# Pairing a Minibinder with a Helix and a Strand Edge

The site on this target, an HTH domain-containing protein from Gammaproteobacteria, poses a mixed chemical problem. A strand edge offers backbone hydrogen bonds, while nonpolar and charged side chains lie close together on that strand and the neighboring helix. A binder must cover this surface while compensating for the water it strips from polar groups. All structures and binding effects here were computed, and none was tested experimentally.

Target sequence: MANPPARIPTEIREIADAISGGKVKNAKMEWKDDGSMIFSADSPDGTARITMQKHEFAGIRREERIDISKPKDKTERLERVKILRQQGKTQTEISHYTMTSQKTVSNDIRELKEQGLLDE

Starting minibinder, 94 residues: SIHIDIDAVPKDEDELDRLLKRIASDNDDDDTITITINADVVRLLKPDGGGDDDSIPDFIVWVIQKVIELIPEFGKKHKKVFIYFYDSDDIASQ

Modelled complex:
């Protein structure tokens, strides 16, 4: 059983504690021009990724959390790539949601098309 | 984008503030600013003085808060700001 994903810290102090204690790796924070903030980090063993997007405006607080596990094998990866592509996700988004390089995602999409599993 | 590595802990909050304001001023024309912090280096740095038990998390909070304060000073509403705390095993091996 893979290690459980790291819990998303909800405040800056919790993020700092997780980074300082090695509870997450490759933590990234992005502030967008619409006022939203995205936090992303990987579990220490590289098998899980968590992403949280937070947007506050006009007295409304909106938060989204996405927990991602690394695909166990090529079969699981191809199935996830197919589903995400059918949902209209870009290759960059698929790379993020599969924890897989964009080059591998591009190759996966080509393979799925050759197999008749994607029309685009 | 512009990558800025932090390789030393500023001695106080005013020094960090001046550093980040200089970076923001030097990059006023860019749409994207990336501040890259080697998490392994930060974990090895311990500022001298009174915040010993939580000095590393306090420093990280401090950096994040200062970056947030600088977003309005970039002069463009559409600038994107990233902070990336990346891990490097090579530094820890020293």
């Amino acid at each position: 059983m893979a290690n459980p994903p790291a819990r998303i810290p909800t405040e800056i102090r919790e993020i700092a504690d997780a980074i300082s204690g090695g509870k997450v790796k490759n933590a990234k924070m992005e502030w967008k021009d619409d006022g939203s903030m995205i936090f992303s980090a990987d579990s220490p063993d590289g098998t899980a990724r968590i992403t949280m997007q937070k947007h506050e405006f006009a007295g409304i607080r909106r938060e989204e959390r996405i927990d991602i596990s690394k695909p166990k094998d090529k079969t699981e990866r191809l199935e996830r790539v197919k589903i995400l592509r059918q949902q209209g996700k870009t290759q960059t988004e698929i790379s993020h949601y599969t924890m897989t390089s964009q080059k591998t995602v591009s190759n996966d999409i080509r393979e799925l098309k050759e197999q008749g599993l994607l029309d685009e | 984008s512009i990558h800025i590595d932090i390789d030393a802990v500023p001695k106080d909050e005013d020094e960090l503030d001046r550093l980040l304001k200089r970076i923001a001023s030097d990059n006023d024309d860019d749409d994207t600013i990336t501040i890259t912090i080697n998490a392994d280096v930060v974990r090895l740095l311990k500022p001298d003085g009174g915040g010993d038990d939580d000095s590393i998390p306090d420093f990280i909070v401090w950096v994040i808060q200062k970056v947030i304060e600088l977003i309005p000073e970039f002069g463009k509403k559409h600038k994107k700001v990233f902070i990336y705390f990346y891990d490097s095993d090579d530094i820890a091996s020293q």

In the starting model, the binder's third helix lay against the target helix from Ile12 to Ser20 and reached target Trp31. Its third strand paired with the backbone of target Ala27, Met29 and Trp31. A script chose the substitutions, and each design was compared with the baseline, the best design up to that point. Below, residues belong to the binder unless marked as the target's.

## 1. I68Q/D89H

Ile68, in the third helix, rested on target Trp31, while loop residue Asp89 had no steady target contact. The prediction for I68Q/D89H was a better binder, and it became the baseline.

Gln68 still lay against target Trp31, and His89 found no partner. Val67 gained contact with that tryptophan, and Phe85 with target Ala27, so the benefit may have come from neighbors settling into place.

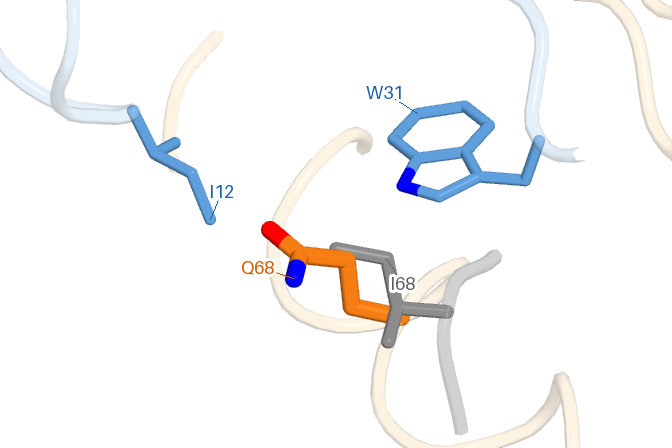
I68Q near target Ile12 and Trp31, with the old side chain gray, the new one orange and target residues blue. Only one of the repeated predictions is pictured each time, with dashes for its possible hydrogen bonds; the text goes by what most predictions agree on, which may be fewer bonds.

## 2. K79D/V81D/F85I

Loop residue Lys79 and strand residues Val81 and Phe85 made backbone hydrogen bonds with target Asp33, Trp31 and Ala27, respectively. Val81 also packed against target Trp31, and Phe85 against target Ile19 and Ala27. Computed binding was far weaker, and the baseline stayed.

No reliable pose emerged. A carboxylate beside the tryptophan and the loss of the phenyl ring were both plausible causes.

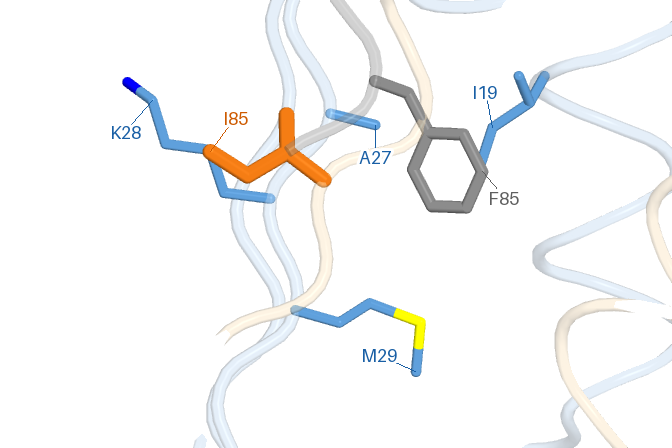
F85I, with the variant laid onto the earlier pose, near target Ile19, Ala27, Lys28 and Met29.

## 3. Q65E

Gln65, in the third helix, only grazed target Ile12. This variant was predicted to bind about as well as the baseline and was not kept.

Glu65 made no steady contact, suggesting that the position was too peripheral for its new charge to matter.

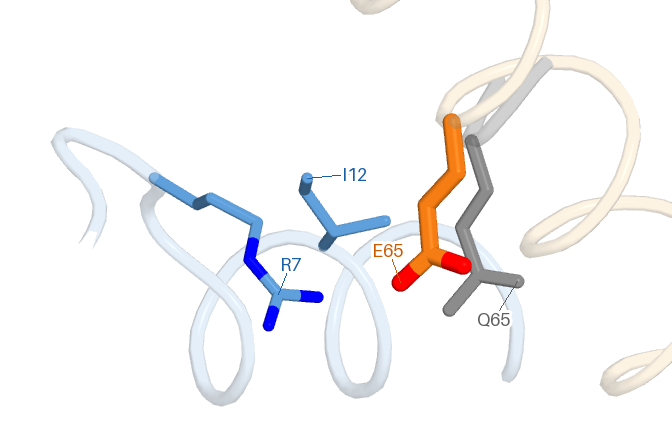
Q65E with target Arg7 and Ile12.

## 4. I56L/P57S/I71A

Along the third helix, Ile56 touched target Ser20, Pro57 touched target Ala16, Asp17 and Ser20, and Ile71 touched target Trp31. Swapped into the baseline, these substitutions boosted predicted binding, and all were carried forward.

Leu56 and Ala71 kept the same partners, while Ser57 hydrogen-bonded to target Arg13 and Asp17. Elsewhere, Arg43 gained a hydrogen bond to the backbone of target Ser20, and Tyr84 lost one to target Asn26. A small hydroxyl group plausibly suited the charged side of the target helix, although its contribution was not isolated.

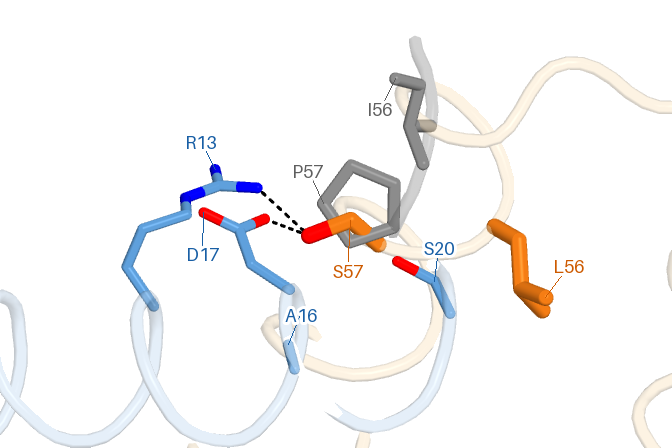
P57S and I56L with target Arg13, Ala16, Asp17 and Ser20.

## 5. D58Q/K80A

Helix residue Asp58 formed a salt bridge with target Arg13, and strand residue Lys80 brushed target Glu30 and Trp31. The predicted effect on binding was essentially no change, so the baseline stood.

Gln58 hydrogen-bonded to target Arg13, and Ala80 met target Glu30. Ser57 lost its bond to that arginine, while Lys79 gained a backbone bond to target Asp33. These exchanges may have cancelled out.

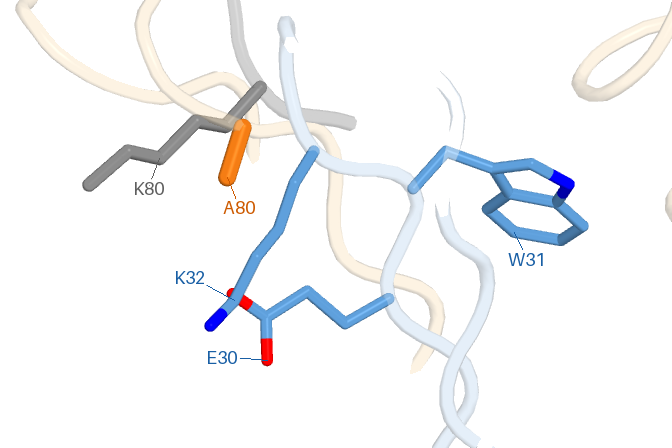
K80A with target Glu30, Trp31 and Lys32.

## 6. H78G

His78, in the loop before the third strand, scarcely reached target Asp33. H78G gave a better predicted binder and became the baseline.

Gly78 had the same marginal contact, so the interface did not explain the gain. Glycine permits unusual backbone angles and may have relaxed the loop.

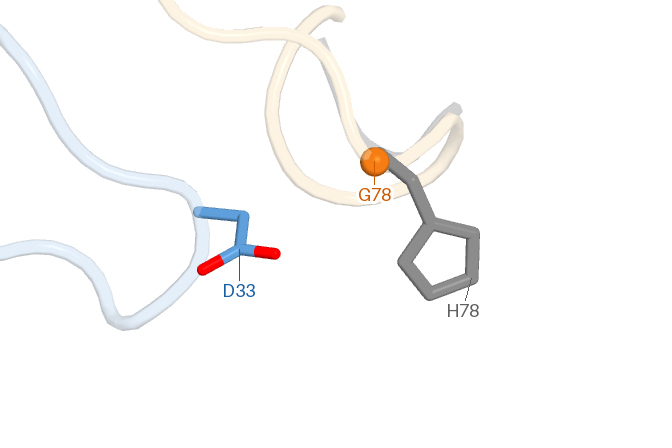
H78G with target Asp33.

## 7. S57K/Y84H/F85N

Ser57 hydrogen-bonded to target Asp17. On the strand, Tyr84 lay against target Lys28, and Phe85 covered target Ile19, Ala27 and Met29. The computation gave much weaker binding, and the design was dropped.

The binder could not be placed with confidence. Lysine may have been repelled by target Arg13, and asparagine probably suited the nonpolar patch poorly, but the effects could not be separated.

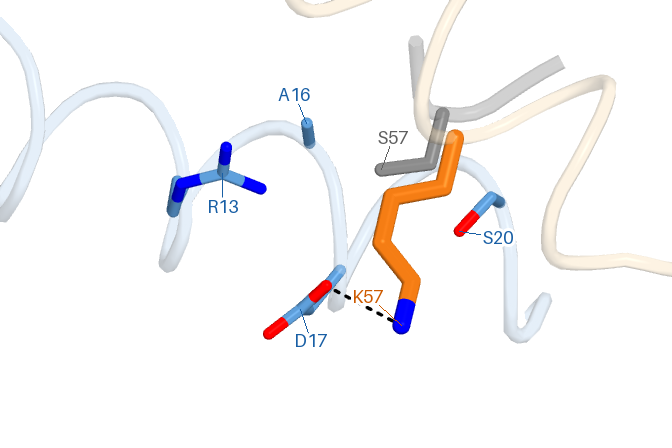
S57K with target Arg13, Ala16, Asp17 and Ser20.

## 8. A71I/K79R

Ala71 sat against target Trp31, and Lys79 lightly touched target Asp33. This variant was expected to bind far worse and was set aside.

Ile71 still contacted target Trp31, Arg79 grazed target Trp31 and Asp33, and Phe85 lost target Met29. Together with design 4, this suggested a preference for a small residue at position 71, though neither design changed it alone.

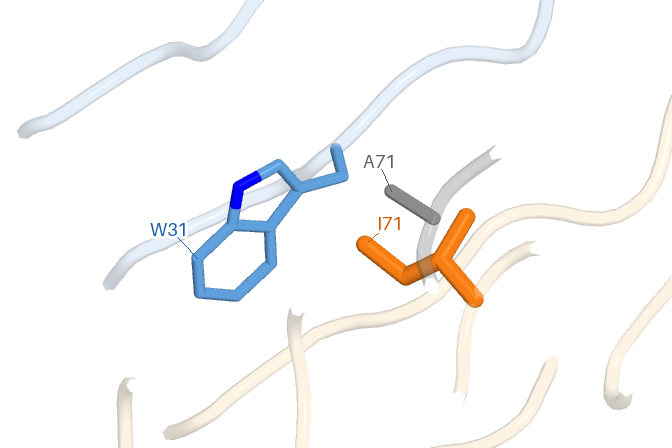
A71I with target Trp31.

## 9. G75A/Y86N

Gly75, late in the third helix, barely reached target Asp33, and strand residue Tyr86 had no steady target contact. Introducing the pair improved modeled binding, and both joined the baseline.

Ala75 packed against target Asp33, while Asn86 remained without a partner. Alanine adds a methyl group and favors helices more than glycine does, which may have helped, although Y86N could also have contributed.

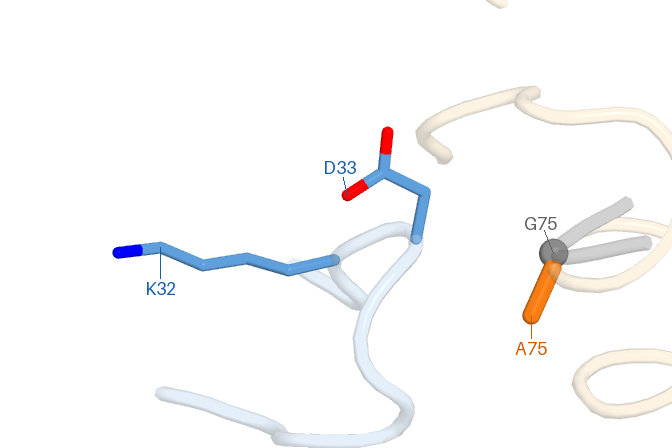
G75A with target Lys32 and Asp33.

## 10. V67I/A75H

Helix residues Val67 and Ala75 contacted target Trp31 and Asp33, respectively. The binding prediction was a loss, and neither substitution was kept.

Ile67 stayed on the tryptophan. His75 spread across target Trp31, Lys32 and Asp33 and hydrogen-bonded to the tryptophan's backbone. Crowding or the cost of dehydrating histidine may have outweighed these added contacts.

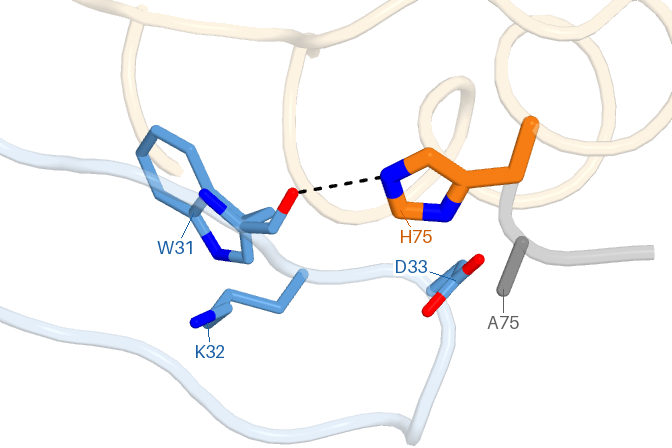
A75H with target Trp31, Lys32 and Asp33.

## 11. I60Y/I64V/F85N

In the third helix, Ile60 covered target Ala16 and Ile19, and Ile64 met target Ile12, Met29 and Trp31. Phe85 lay on target Ile19, Ala27 and Met29. The prediction was a far worse binder, leaving the baseline unchanged.

No dependable pose was found. Enlarging one nonpolar residue, shortening another and making a third polar probably disrupted the center of the interface.

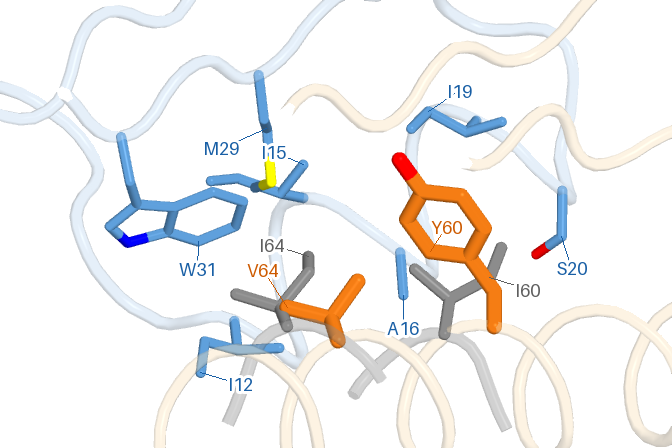
I64V and I60Y with target Ile12, Ala16, Ile19, Met29, Trp31 and neighbors.

## 12. A39W/F85M

Ala39, in the second helix, skimmed target Ile19, part of the patch beneath Phe85. Computed binding was weaker for A39W/F85M, which was discarded.

Trp39 still hardly touched target Ile19. Met85 kept target Ile19 and Ala27 but lost target Met29, and Arg43 lost its hydrogen bonds to the target backbone. The bulky tryptophan may have disturbed Arg43, or flexible methionine may have filled the patch less well than a ring.

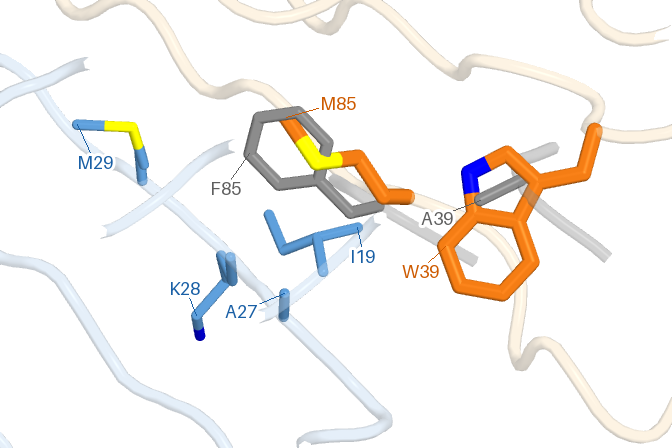
F85M and A39W with target Ile19, Ala27, Lys28 and Met29.

## 13. A39K/F85Y

The same positions changed again, with Ala39 at the edge of target Ile19 and Phe85 on target Ile19, Ala27 and Met29. This variant was predicted to bind worse and was not retained.

Lys39 packed against target Ile19, and Tyr85 added target Lys28 to the ring's partners. However, Arg43 lost its bond to the backbone of target Ile19. That loss, or the new polar groups beside a nonpolar surface, could explain the result.

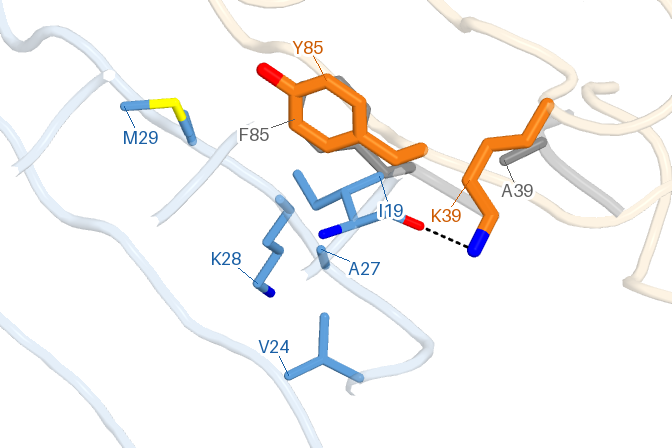
F85Y and A39K with target Ile19, Val24, Ala27, Lys28 and Met29.

## 14. I60D

Ile60 lay over target Ala16 and Ile19. Placed in the baseline, I60D severely impaired predicted binding and was rejected.

Asp60 made no steady contact, and the pose shifted. Arg43, Leu56 and Ser57 lost contacts with the target helix, while Gln68, Pro72 and Ala75 moved onto target Trp31. This single substitution showed that position 60 mattered in the model, probably because a carboxylate is costly to bury against hydrocarbon.

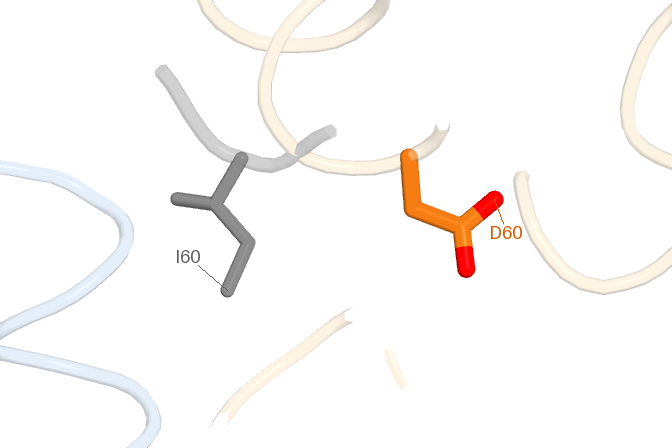
I60D, with the old binder laid onto the new pose and no target residue near enough to draw.

## 15. V61Y/V67L

On the third helix, Val61 touched target Ile12 and Arg13, and Val67 touched target Trp31. The predicted effect was a large loss of binding, so both valines stayed.

Tyr61 and Leu67 kept the same partners, and the contacts did not explain the drop. The larger side chains may have strained an already close fit.

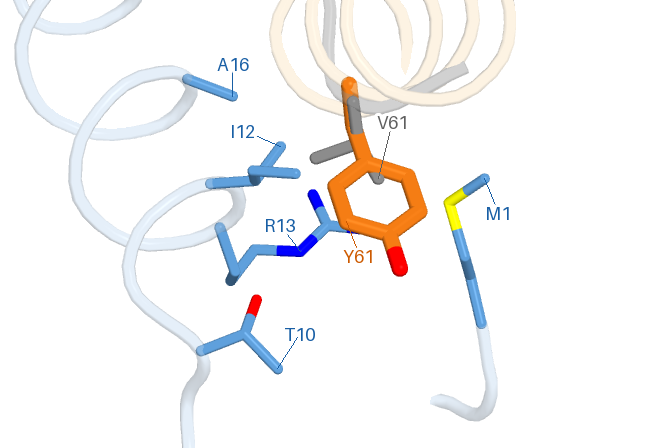
V61Y with target Met1, Thr10, Ile12, Arg13 and Ala16.

## 16. I64M/F82I

Ile64 nestled among target Ile12, Met29 and Trp31, while strand residue Phe82 rested on target Glu30. I64M/F82I gave no appreciable change in predicted binding and was not adopted.

Met64 additionally reached target Ile15, and Ile82 added target Lys28. Lys80 gained a salt bridge with target Glu30, while Phe85 lost target Met29. Both positions seemed to tolerate another nonpolar shape.

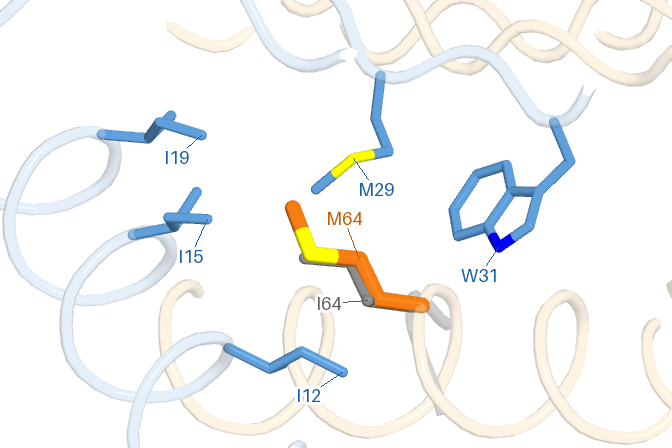
I64M with target Ile12, Ile15, Ile19, Met29 and Trp31.

## 17. L56F/F82N/F85Y

Leu56 contacted target Ser20, Phe82 contacted target Glu30, and Phe85 covered target Ile19, Ala27 and Met29. Computed binding weakened, and the baseline held.

Phe56 kept its partner, Asn82 added target Lys28, and Tyr85 lost target Met29. Since Tyr85 had retained that contact in design 13, a poorly accommodated hydroxyl was a more consistent explanation, though the accompanying substitutions left it uncertain.

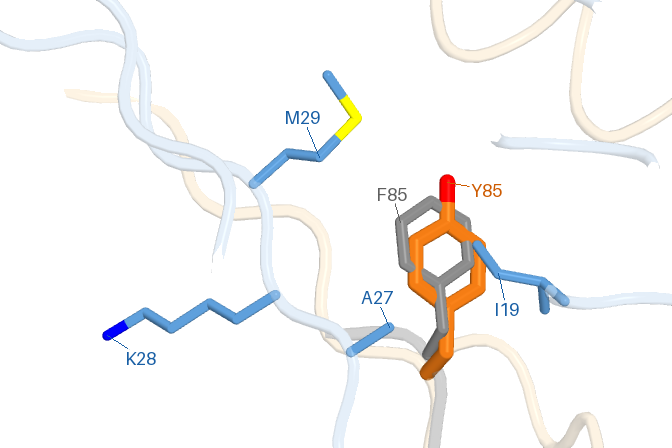
F85Y with target Ile19, Ala27, Lys28 and Met29.

## 18. D58E

Asp58 paired with the positive charge of target Arg13. The D58E variant was expected to bind about the same, and aspartate was retained.

Glu58 preserved the salt bridge, although Ser57 lost its hydrogen bond to the arginine. Flexible side chains probably absorbed the extra length.

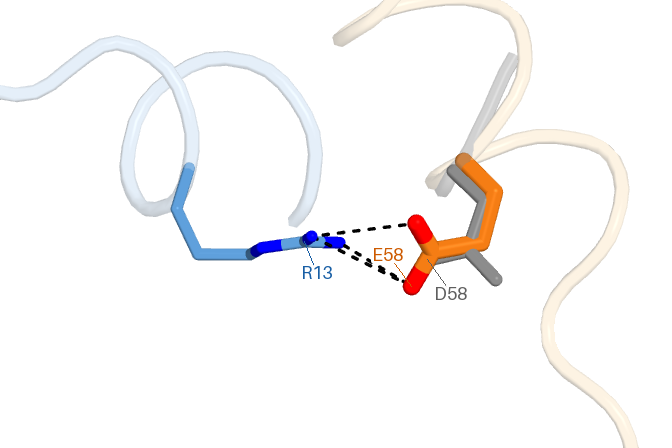
D58E with target Arg13.

## 19. D53S/F85Q

Loop residue Asp53 hydrogen-bonded through its backbone to target Ser20, and Phe85 sat on target Ile19, Ala27 and Met29. The binding prediction was a loss, and the pair was not kept.

Ser53 only brushed target Ser20. Gln85 hydrogen-bonded to the backbone of target Val24 and Ala27 but lost target Met29. The new bonds apparently did not repay the lost packing and loop contact.

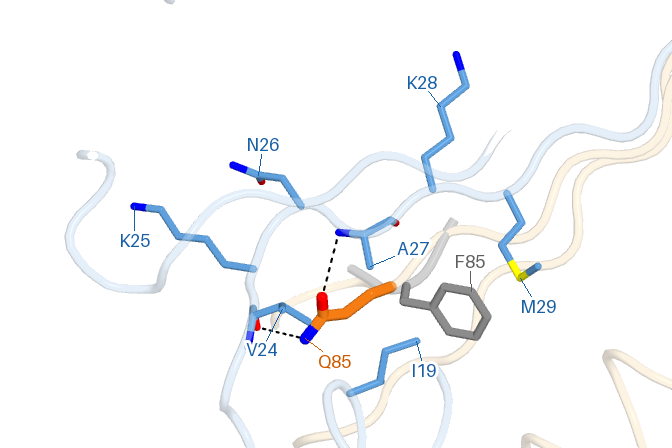
F85Q with target Ile19, Val24, Ala27, Met29 and neighbors.

## What the predictions favor

The best design overall was design 9, predicted to bind far better than the start through a confidently modeled interface. It carried I56L/P57S/I68Q/I71A/G75A/H78G/Y86N/D89H.

Final sequence: SIHIDIDAVPKDEDELDRLLKRIASDNDDDDTITITINADVVRLLKPDGGGDDDSLSDFIVWVIQKVQELAPEFAKKGKKVFIYFNDSHDIASQ

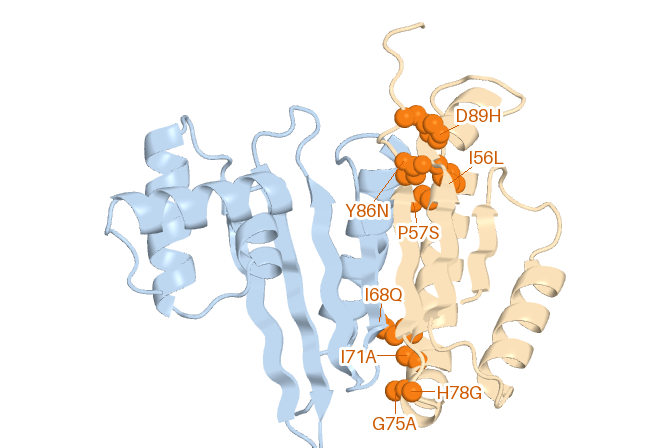
The final complex, with the target pale blue, the binder pale orange and side chains that differ from the start as orange spheres.

The predictions favored a nonpolar center, with Ile60, Val61, Ile64 and Phe85 covering target Ile12, Ala16, Ile19 and Met29. Beside it, the backbones of Val81, Ile83 and Phe85 paired with the target's strand edge. Position 64 appeared to accept methionine, whereas every design replacing Phe85 fared worse, although none changed it alone.

Around target Trp31 and Asp33, the favored designs had compact side chains at Val67, Ala71 and Ala75, with glycine at position 78. At the polar rim, they used Ser57 against target Arg13 and Asp17, an acid or amide at position 58, and Arg43 against the backbone of target Ile19 and Ser20.

The models argued most directly against aspartate at position 60, and more tentatively against polar groups at position 85 or added bulk at positions 61, 67, 71 and 75. Extra contacts alone did not reliably improve predicted binding.